# Editing a minibinder against a HicA family toxin

The target is a type II toxin-antitoxin system HicA family toxin from Bacteroidota: MRITRNTQEKLQTILKDQGYSIRYEKGNFKGGYCVVQAQKMIIINKFHPLESKIGTLAEIIRDLEIDESALTPDQIKLVAQCKAEVA

The starting binder has 92 residues: GLMTKKEVIKELKKIADELEKVAKKSKEEEKYMLTVVFLRGIIEDLKENPENVELIQDEDKGELIIKEGGKEDPINKKKLKKLIKKLEKEVQ

Computed backbone of the complex, before any changes:
Amino acid sequence: MRITRNTQEKLQTILKDQGYSIRYEKGNFKGGYCVVQAQKMIIINKFHPLESKIGTLAEIIRDLEIDESALTPDQIKLVAQCKAEVA
Amino acid sequence: GLMTKKEVIKELKKIADELEKVAKKSKEEEKYMLTVVFLRGIIEDLKENPENVELIQDEDKGELIIKEGGKEDPINKKKLKKLIKKLEKEVQ
């Protein structure tokens, strides 16, 4: 998977379309997803390098059951790349 | 009554600090620490860019919606306080 801001944006779009809110926050934490009062939340460490931000987004996609019925062919391919990657 | 932004900051800080204390003792520490990070991020937005943040409050439901640039972040203060009390019993 290419480490670019375009890749980051594509992963974010997939997750937002699945109903997740994404926040980039300061602090000393790994990042991940949580459910806050039935709202699906993704928290990414703002100060992590681009590769780490993309890695966290891809890890979240691997852990989720993504509804592919509304995804474009390019988005489906990107999800498959996330799921094929060994963490 | 409806709360000012300053009062919301104070209440959210208390909730976040209490949740952090119990989260550090929980088997699911990282999960609850992400909620702490979320709450502290909201507090920072309110402090640094208060004019960009709108508060929508529903007193009957104990619900607070933080609206910034078209993004809405709901917070149910009553549910968070109940979670903290539940975790306090589990870690004692």
């Amino acid at each position: 998977m290419r480490i670019t801001r375009n890749t980051q944006e594509k992963l974010q779009t997939i997750l937002k379309d699945q109903g997740y809110s994404i926040r980039y926050e300061k602090g000393n934490f790994k990042g991940g997803y949580c459910v806050v009062q039935a709202q699906k939340m993704i928290i990414i460490n703002k100060f992590h390098p681009l590769e780490s931000k993309i890695g966290t987004l891809a890890e979240i996609i691997r852990d989720l059951e993504i509804d592919e019925s509304a995804l474009t062919p390019d988005q489906i391919k990107l999800v498959a790349q996330c799921k094929a990657e060994v963490a | 009554g409806l709360m000012t932004k300053k009062e919301v900051i104070k209440e959210l800080k208390k909730i976040a600090d209490e949740l952090e204390k119990v989260a550090k003792k929980s088997k699911e520490e990282e999960k609850y620490m992400l909620t702490v990070v979320f709450l502290r991020g909201i507090i920072e937005d309110l402090k640094e860019n208060p004019e960009n943040v709108e508060l929508i409050q529903d007193e009957d439901k104990g619900e607070l919606i933080i609206k910034e640039g078209g993004k809405e972040d709901p917070i149910n203060k009553k549910k968070l306080k109940k979670l903290i009390k539940k975790l306090e019993k589990e870690v004692q």

The site lies mostly on the target's strands and adjoining loops. One stretch presents S21, I22 and the charged R23, E25 and K26. Beside it is a largely nonpolar surface formed by F29, G32, Y33, C34, V36, M41 and I43, bordered by Q37 and Q39. The binder meets this site chiefly with helix 2 and strand 3.

Every structure and outcome here is computed, and none rests on a binding measurement. Each step edits the incumbent, meaning the best design so far, and is judged against it.

## Step 1: F38V+N76L

The binder's F38, in helix 2, rests against target R23, V36 and M41, while N76, in strand 3, hydrogen-bonds to the backbone of target Q37. F38V+N76L likely makes a poorer binder than the incumbent, and is dropped.

The variant has no reliable placement on the target. Valine lacks the ring's reach and leucine has no polar side chain, so either could be responsible.

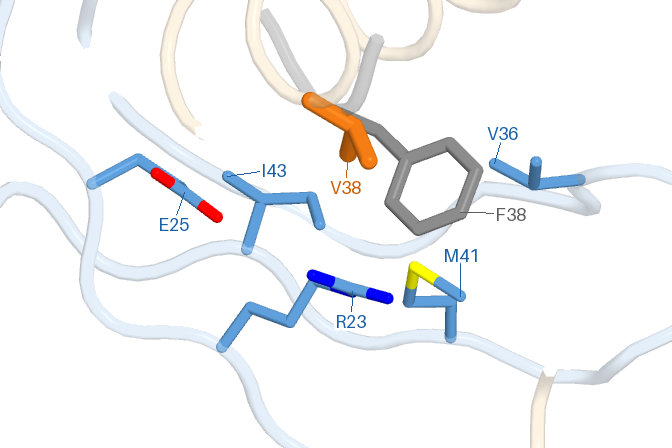
F38V is shown with target R23, E25, V36, M41 and I43, with the old side chain gray, the new one orange and target residues blue. Here and below, any dashes link polar atoms that lie close in one sampled model; a bond that most other predictions lack is treated as absent in the text.

## Step 2: G41S+E72Y

Binder G41, in helix 2, grazes target R23 and E25, and E72, in strand 3, grazes target Q39. With G41S+E72Y, the binder's predicted hold on the target loosens, so the incumbent stays.

The binding geometry becomes uncertain. A glycine facing the target may mark a spot too tight even for serine, although the bulky tyrosine could also be at fault.

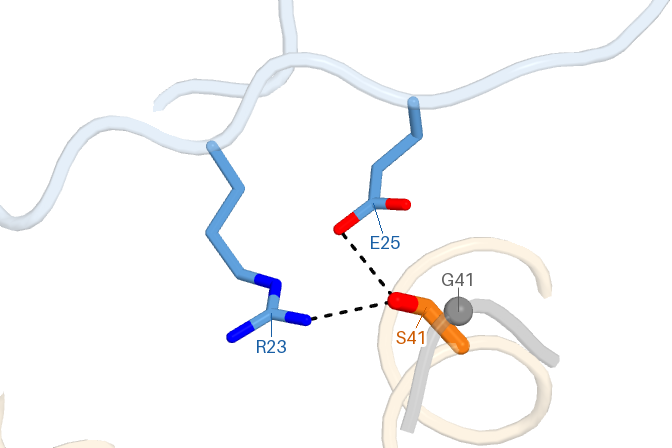
G41S is shown with target R23 and E25.

## Step 3: G41N+N76L

The binder's G41, near target R23 and E25, now becomes asparagine, and N76, which meets target Q37, again becomes leucine. Grafting this pair onto the incumbent is predicted to loosen its grip, and neither edit is kept.

Again no dependable arrangement emerges. Both positions have appeared in other weaker pairs, so the blame cannot be divided.

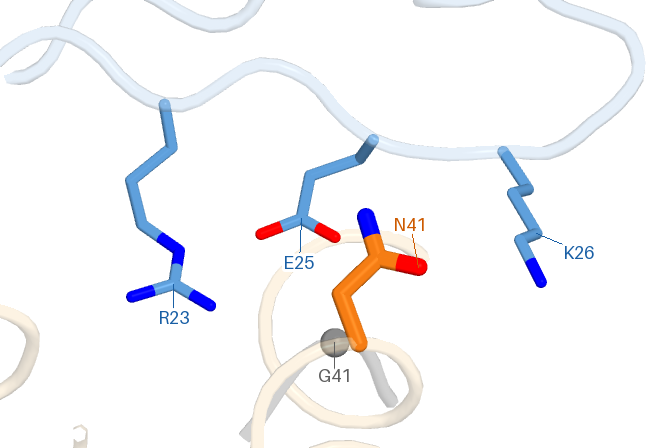
G41N, laid onto the earlier design's pose, is shown with target R23, E25 and K26.

## Step 4: E44H+L80E

Binder E44, in helix 2, forms a salt bridge with target K26, and L80, in helix 3, lightly brushes target Q37. The E44H+L80E variant is predicted to bind far less tightly than the incumbent, and is discarded.

Its position on the target is unresolved. Histidine gives up the charge that complements the lysine, while glutamate in place of leucine may disturb the binder's own packing.

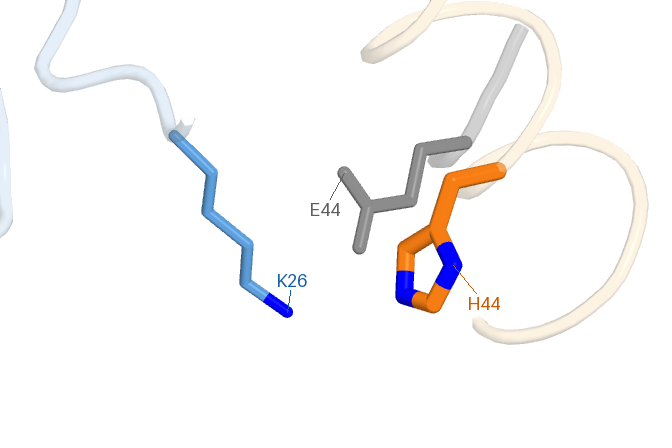
E44H, laid onto the earlier design's pose, is shown with target K26.

## Step 5: D73R+L80V

The binder's D73, in strand 3, pairs with the charge of target R23, and L80 sits just within reach of target Q37. Per the model, D73R+L80V probably impairs recognition of the target, leaving the incumbent in place.

No trustworthy contacts can be read. Putting arginine opposite arginine plausibly turns attraction into repulsion, though the shorter valine may contribute.

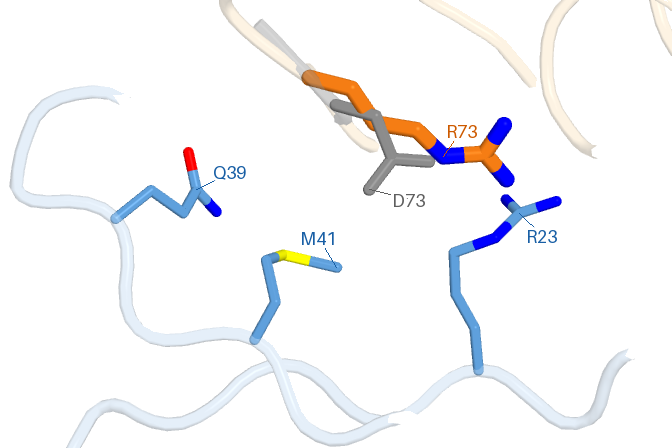
D73R is shown with target R23, Q39 and M41.

## Step 6: G41R+E44M

Both edits fall in the binder's helix 2, where G41 skims target R23 and E25, and E44 bridges to target K26. G41R+E44M likely makes a much poorer binder, and is set aside.

The model cannot settle on a placement. The pair adds bulk and positive charge while removing an acid, which should suit the neighborhood of target R23 and K26 badly.

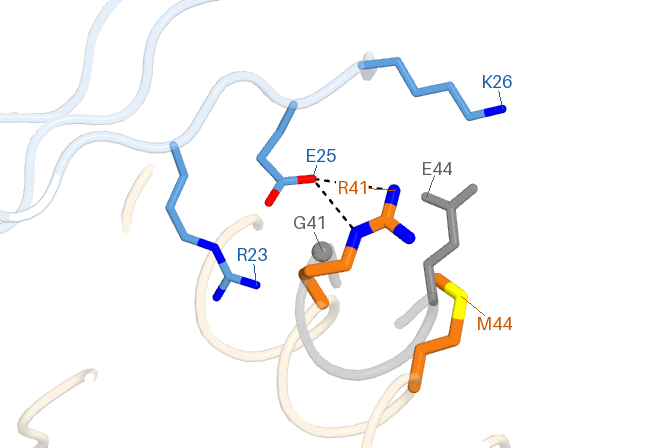
G41R and E44M are shown with target R23, E25 and K26.

## Step 7: T35V+K71Q

Binder T35, in helix 2, makes glancing contact with target C34 and V36. K71, in strand 3, holds its positive charge near that of target R23. With T35V+K71Q, the predicted hold tightens greatly, and this variant becomes the incumbent.

The new valine nestles against target V36 and M41, and the glutamine hydrogen-bonds to the backbone of target I22. Binder L34 also reaches target Y33, and F38 reaches target S21. Exchanging threonine's hydroxyl for a methyl should suit the nonpolar patch, and glutamine removes a likely repulsion. Their separate contributions are unknown.

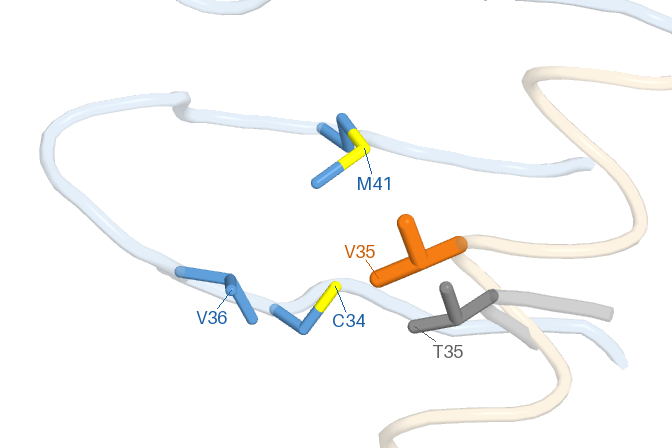
T35V is shown with target C34, V36 and M41.

## Step 8: L34Y+V35K

In helix 2, binder L34 lies against target G32, Y33 and I43, and V35 against target V36 and M41. Grafting L34Y+V35K onto the incumbent is expected to loosen its grip sharply, so both edits are dropped.

The variant finds no convincing fit. Tyrosine may be too large here, and burying lysine's charge against nonpolar side chains is usually costly.

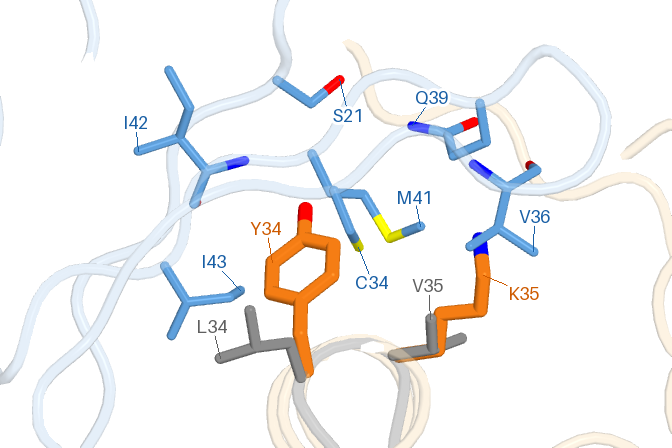
L34Y and V35K, laid onto the earlier design's pose, are shown with target S21, C34, V36, Q39, M41, I42 and I43.

## Step 9: L34V+D73H

Binder L34 covers target G32, Y33 and I43, while D73 leans on target R23 and forms a salt bridge with it. The L34V+D73H variant is predicted to bind more tightly and takes over as the incumbent.

V34 keeps the leucine's partners and adds target C34. H73 lies against target R23 and hydrogen-bonds to it, while binder E68, in strand 2, picks up a salt bridge to that arginine. Binder K79 gains a hydrogen bond to the backbone of target Q37, although V35 loses target V36. The smaller valine may let the helix seat better, and E68 may compensate for the lost acid, but neither edit is tested alone.

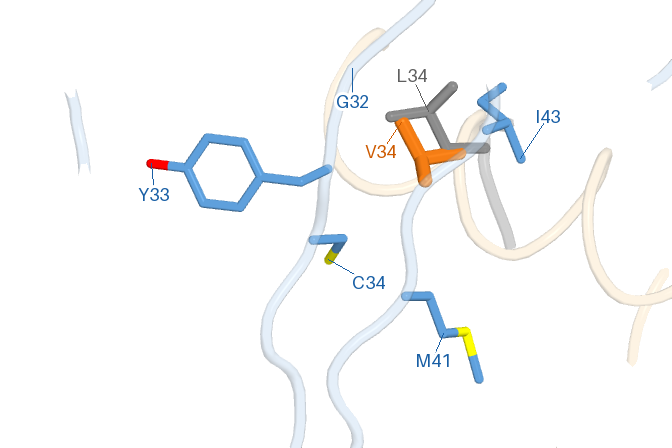
L34V is shown with target G32, Y33, C34, M41 and I43.

## Step 10: E44Q+Q71L

Binder E44 lies between an attraction to target K26 and a repulsion from target E25. In this incumbent, Q71 hydrogen-bonds to target K16. Per the model, E44Q+Q71L probably impairs recognition severely, and it is not kept.

Q44 makes no persistent contact, and L71 only grazes target K16. Binder Y32 reaches target V36, but K79 loses its bond to target Q37. The lost polar interactions seem to outweigh any relief from repulsion.

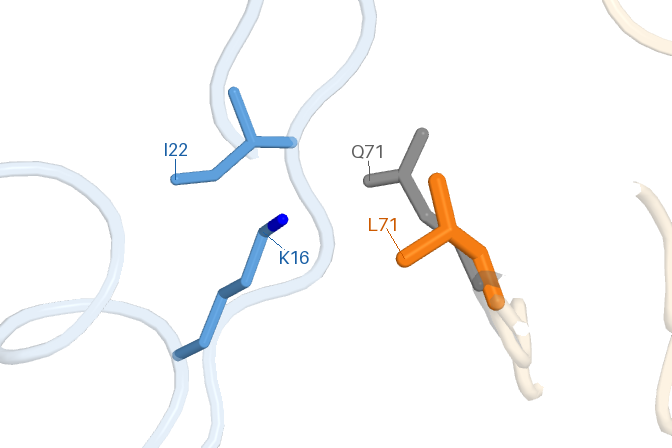
Q71L is shown with target K16 and I22.

## Step 11: D45Y+E72D

Binder D45, in helix 2, forms a salt bridge with target R23, and E72 shares a backbone hydrogen bond with target S21. D45Y+E72D likely makes a far poorer binder, so the incumbent stands.

The complex has no dependable geometry. Tyrosine removes a charge partner for the arginine, and aspartate, which favors strands less than glutamate does, might unsettle strand 3.

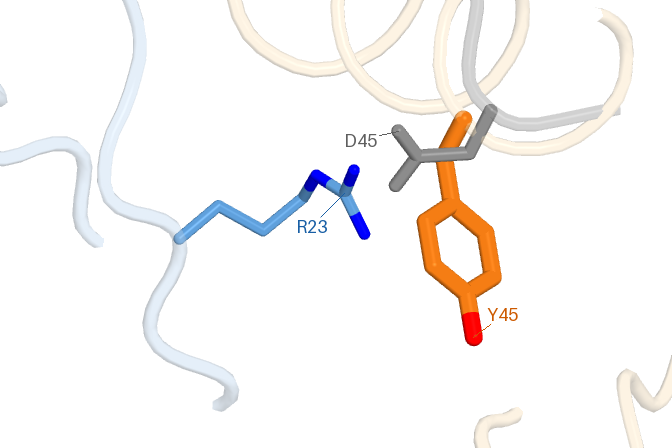
D45Y, laid onto the earlier design's pose, is shown with target R23.

## Step 12: K79N

The binder's K79, in helix 3, rests on target Q37 and hydrogen-bonds to its backbone. With K79N, the modelled hold loosens, and the edit is dropped.

N79 touches target A38 instead. Asparagine is shorter than lysine and less comfortable in a helix, either of which could explain the decline.

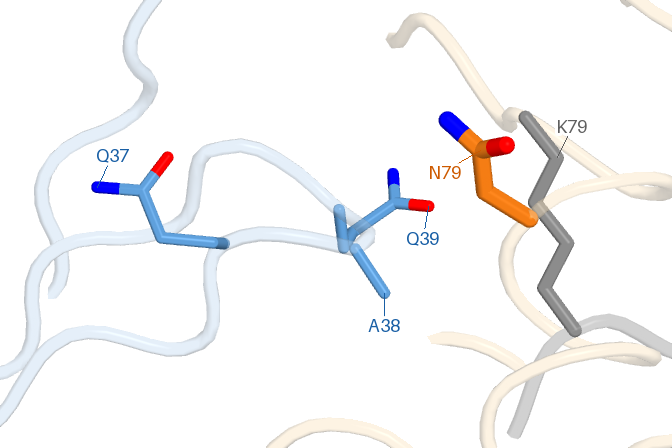
K79N is shown with target Q37, A38 and Q39.

## Step 13: K31N+E68D

Binder K31, in helix 2, lies against target C34, and E68 bridges to target R23. Grafting on K31N+E68D leaves the predicted grip about the same, and the incumbent is retained.

N31 only brushes target Y33 and C34, D68 preserves the salt bridge, and binder L80 reaches target V36. Either acid appears able to serve at position 68.

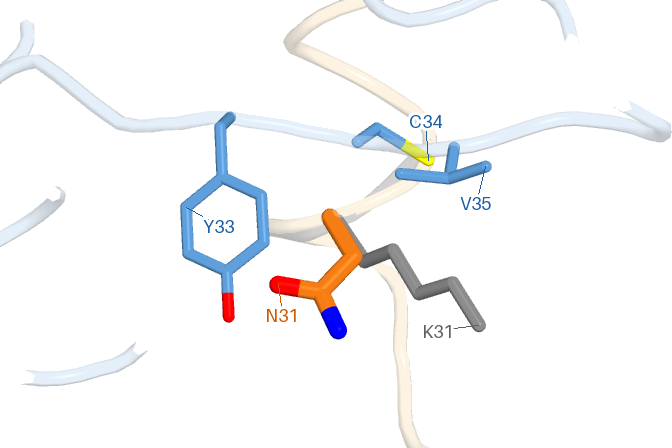
K31N is shown with target Y33, C34 and V35.

## Step 14: I75V

Binder I75, in strand 3, has only faint contact with target Q39 and M41. The I75V variant is predicted to bind about as tightly as the incumbent, and is not adopted.

V75 still skims target Q39. The missing methyl group probably contributes little to the interface.

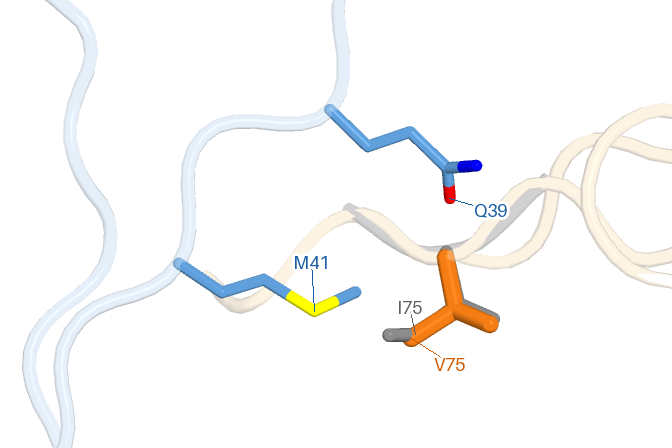
I75V is shown with target Q39 and M41.

## Step 15: H73T+K79N

Binder H73 both contacts and hydrogen-bonds to target R23, while K79 does likewise with target Q37. Per the model, H73T+K79N probably impairs recognition, and the pair is discarded.

T73 meets target S21 instead of R23, N79 touches target Q37 without the hydrogen bond, and binder E72 loses its backbone bond to target S21. Since K79N is unfavorable alone, the threonine's share is unclear.

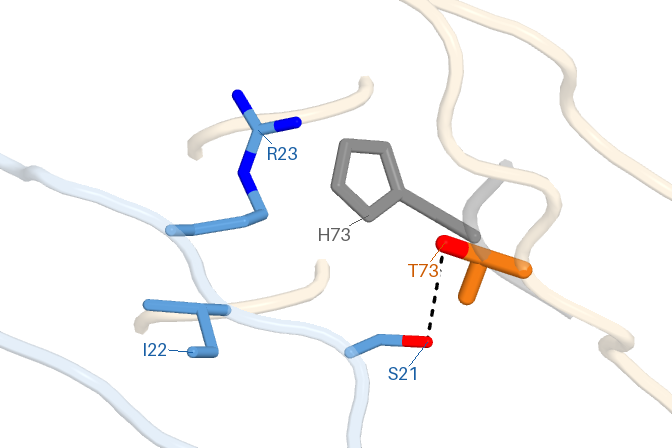
H73T is shown with target S21, I22 and R23.

## Step 16: K79E

Binder K79, with its hydrogen bond to the backbone of target Q37, now becomes glutamate. K79E likely makes a better binder, and the variant becomes the incumbent.

E79 stays against target Q37 without that bond, so the bond's loss is an insufficient explanation for K79N. Neighboring binder L80 now meets target V36 and Q39. Glutamate favors helices and may help seat the lysine-rich helix 3 by reducing its internal repulsion.

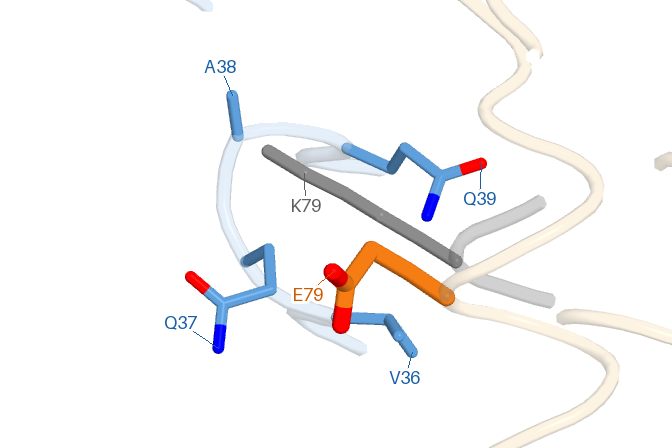
K79E is shown with target V36, Q37, A38 and Q39.

## Step 17: H73Q

Binder H73 now lies against target S21 and R23, hydrogen-bonding to the latter. With H73Q, the predicted hold loosens, so histidine stays.

Q73 reproduces those contacts, which therefore do not explain the result. Binder Q71 loses touch with target K16, and L80 with target Q39, hinting that the rigid ring helps position the wider interface.

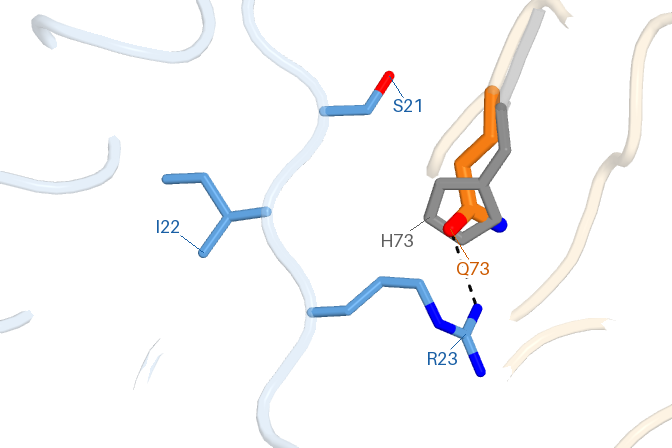
H73Q is shown with target S21, I22 and R23.

## Step 18: G41Y

In this incumbent, binder G41 sits close enough to form a backbone hydrogen bond with target R23. Grafting on G41Y is predicted to loosen the grip greatly, and glycine is retained.

The variant cannot be placed reliably. The ring probably prevents helix 2 from approaching closely, consistent with the weaker predictions for the pairs containing serine, asparagine or arginine here.

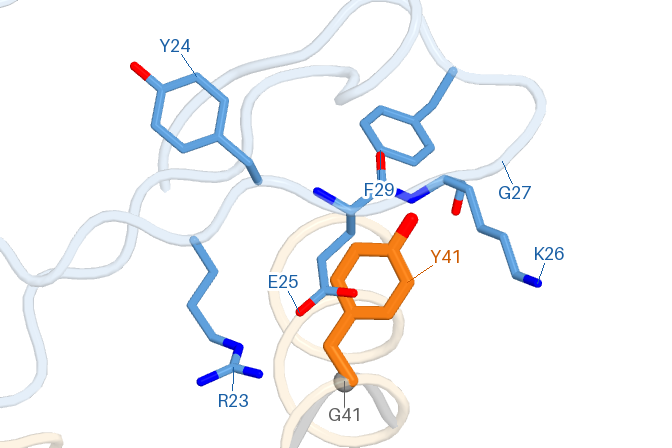
G41Y, laid onto the earlier design's pose, is shown with target R23, Y24, E25, K26, G27 and F29.

## The final design

The best design overall comes from step 16 and carries L34V+T35V+K71Q+D73H+K79E. Its interface is modelled with confidence, and it is predicted to bind far better than the start.

Its sequence is: GLMTKKEVIKELKKIADELEKVAKKSKEEEKYMVVVVFLRGIIEDLKENPENVELIQDEDKGELIIKEGGQEHPINKKELKKLIKKLEKEVQ

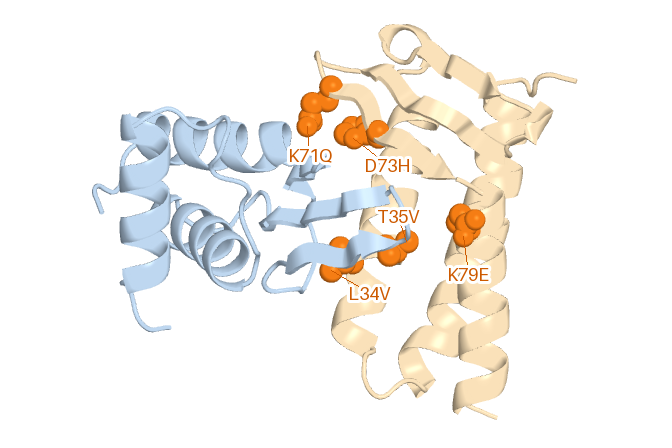
The whole final complex shows the target in pale blue and the binder in pale orange, with side chains that differ from the start as orange spheres.

## What this target wants from a binder

The predictions favor a compact nonpolar face on helix 2. Binder V34, V35, V37 and F38 together cover the target surface spanning F29, C34, M41 and I43. Position 41 appears to need glycine, which leaves room for a close approach to target R23.

Around that arginine, the favored arrangement has acids at binder positions 45 and 68, histidine at 73 and a neutral hydrogen-bonding glutamine at 71. Binder E72 and N76 add backbone bonds to target S21 and Q39. In helix 3, glutamate at 79 is preferred to lysine or asparagine, with L80 and L83 against target V36. Binder E44 is worth keeping, although its salt bridge is absent from the final model and it is only ever replaced alongside another edit.

The predictions argue against bulk at position 41 and, on the evidence of paired edits, against positive charge beside target R23, large polar or charged residues at binder positions 34 and 35, and shrinking F38. Conservative changes at binder positions 68 and 75 appear tolerated.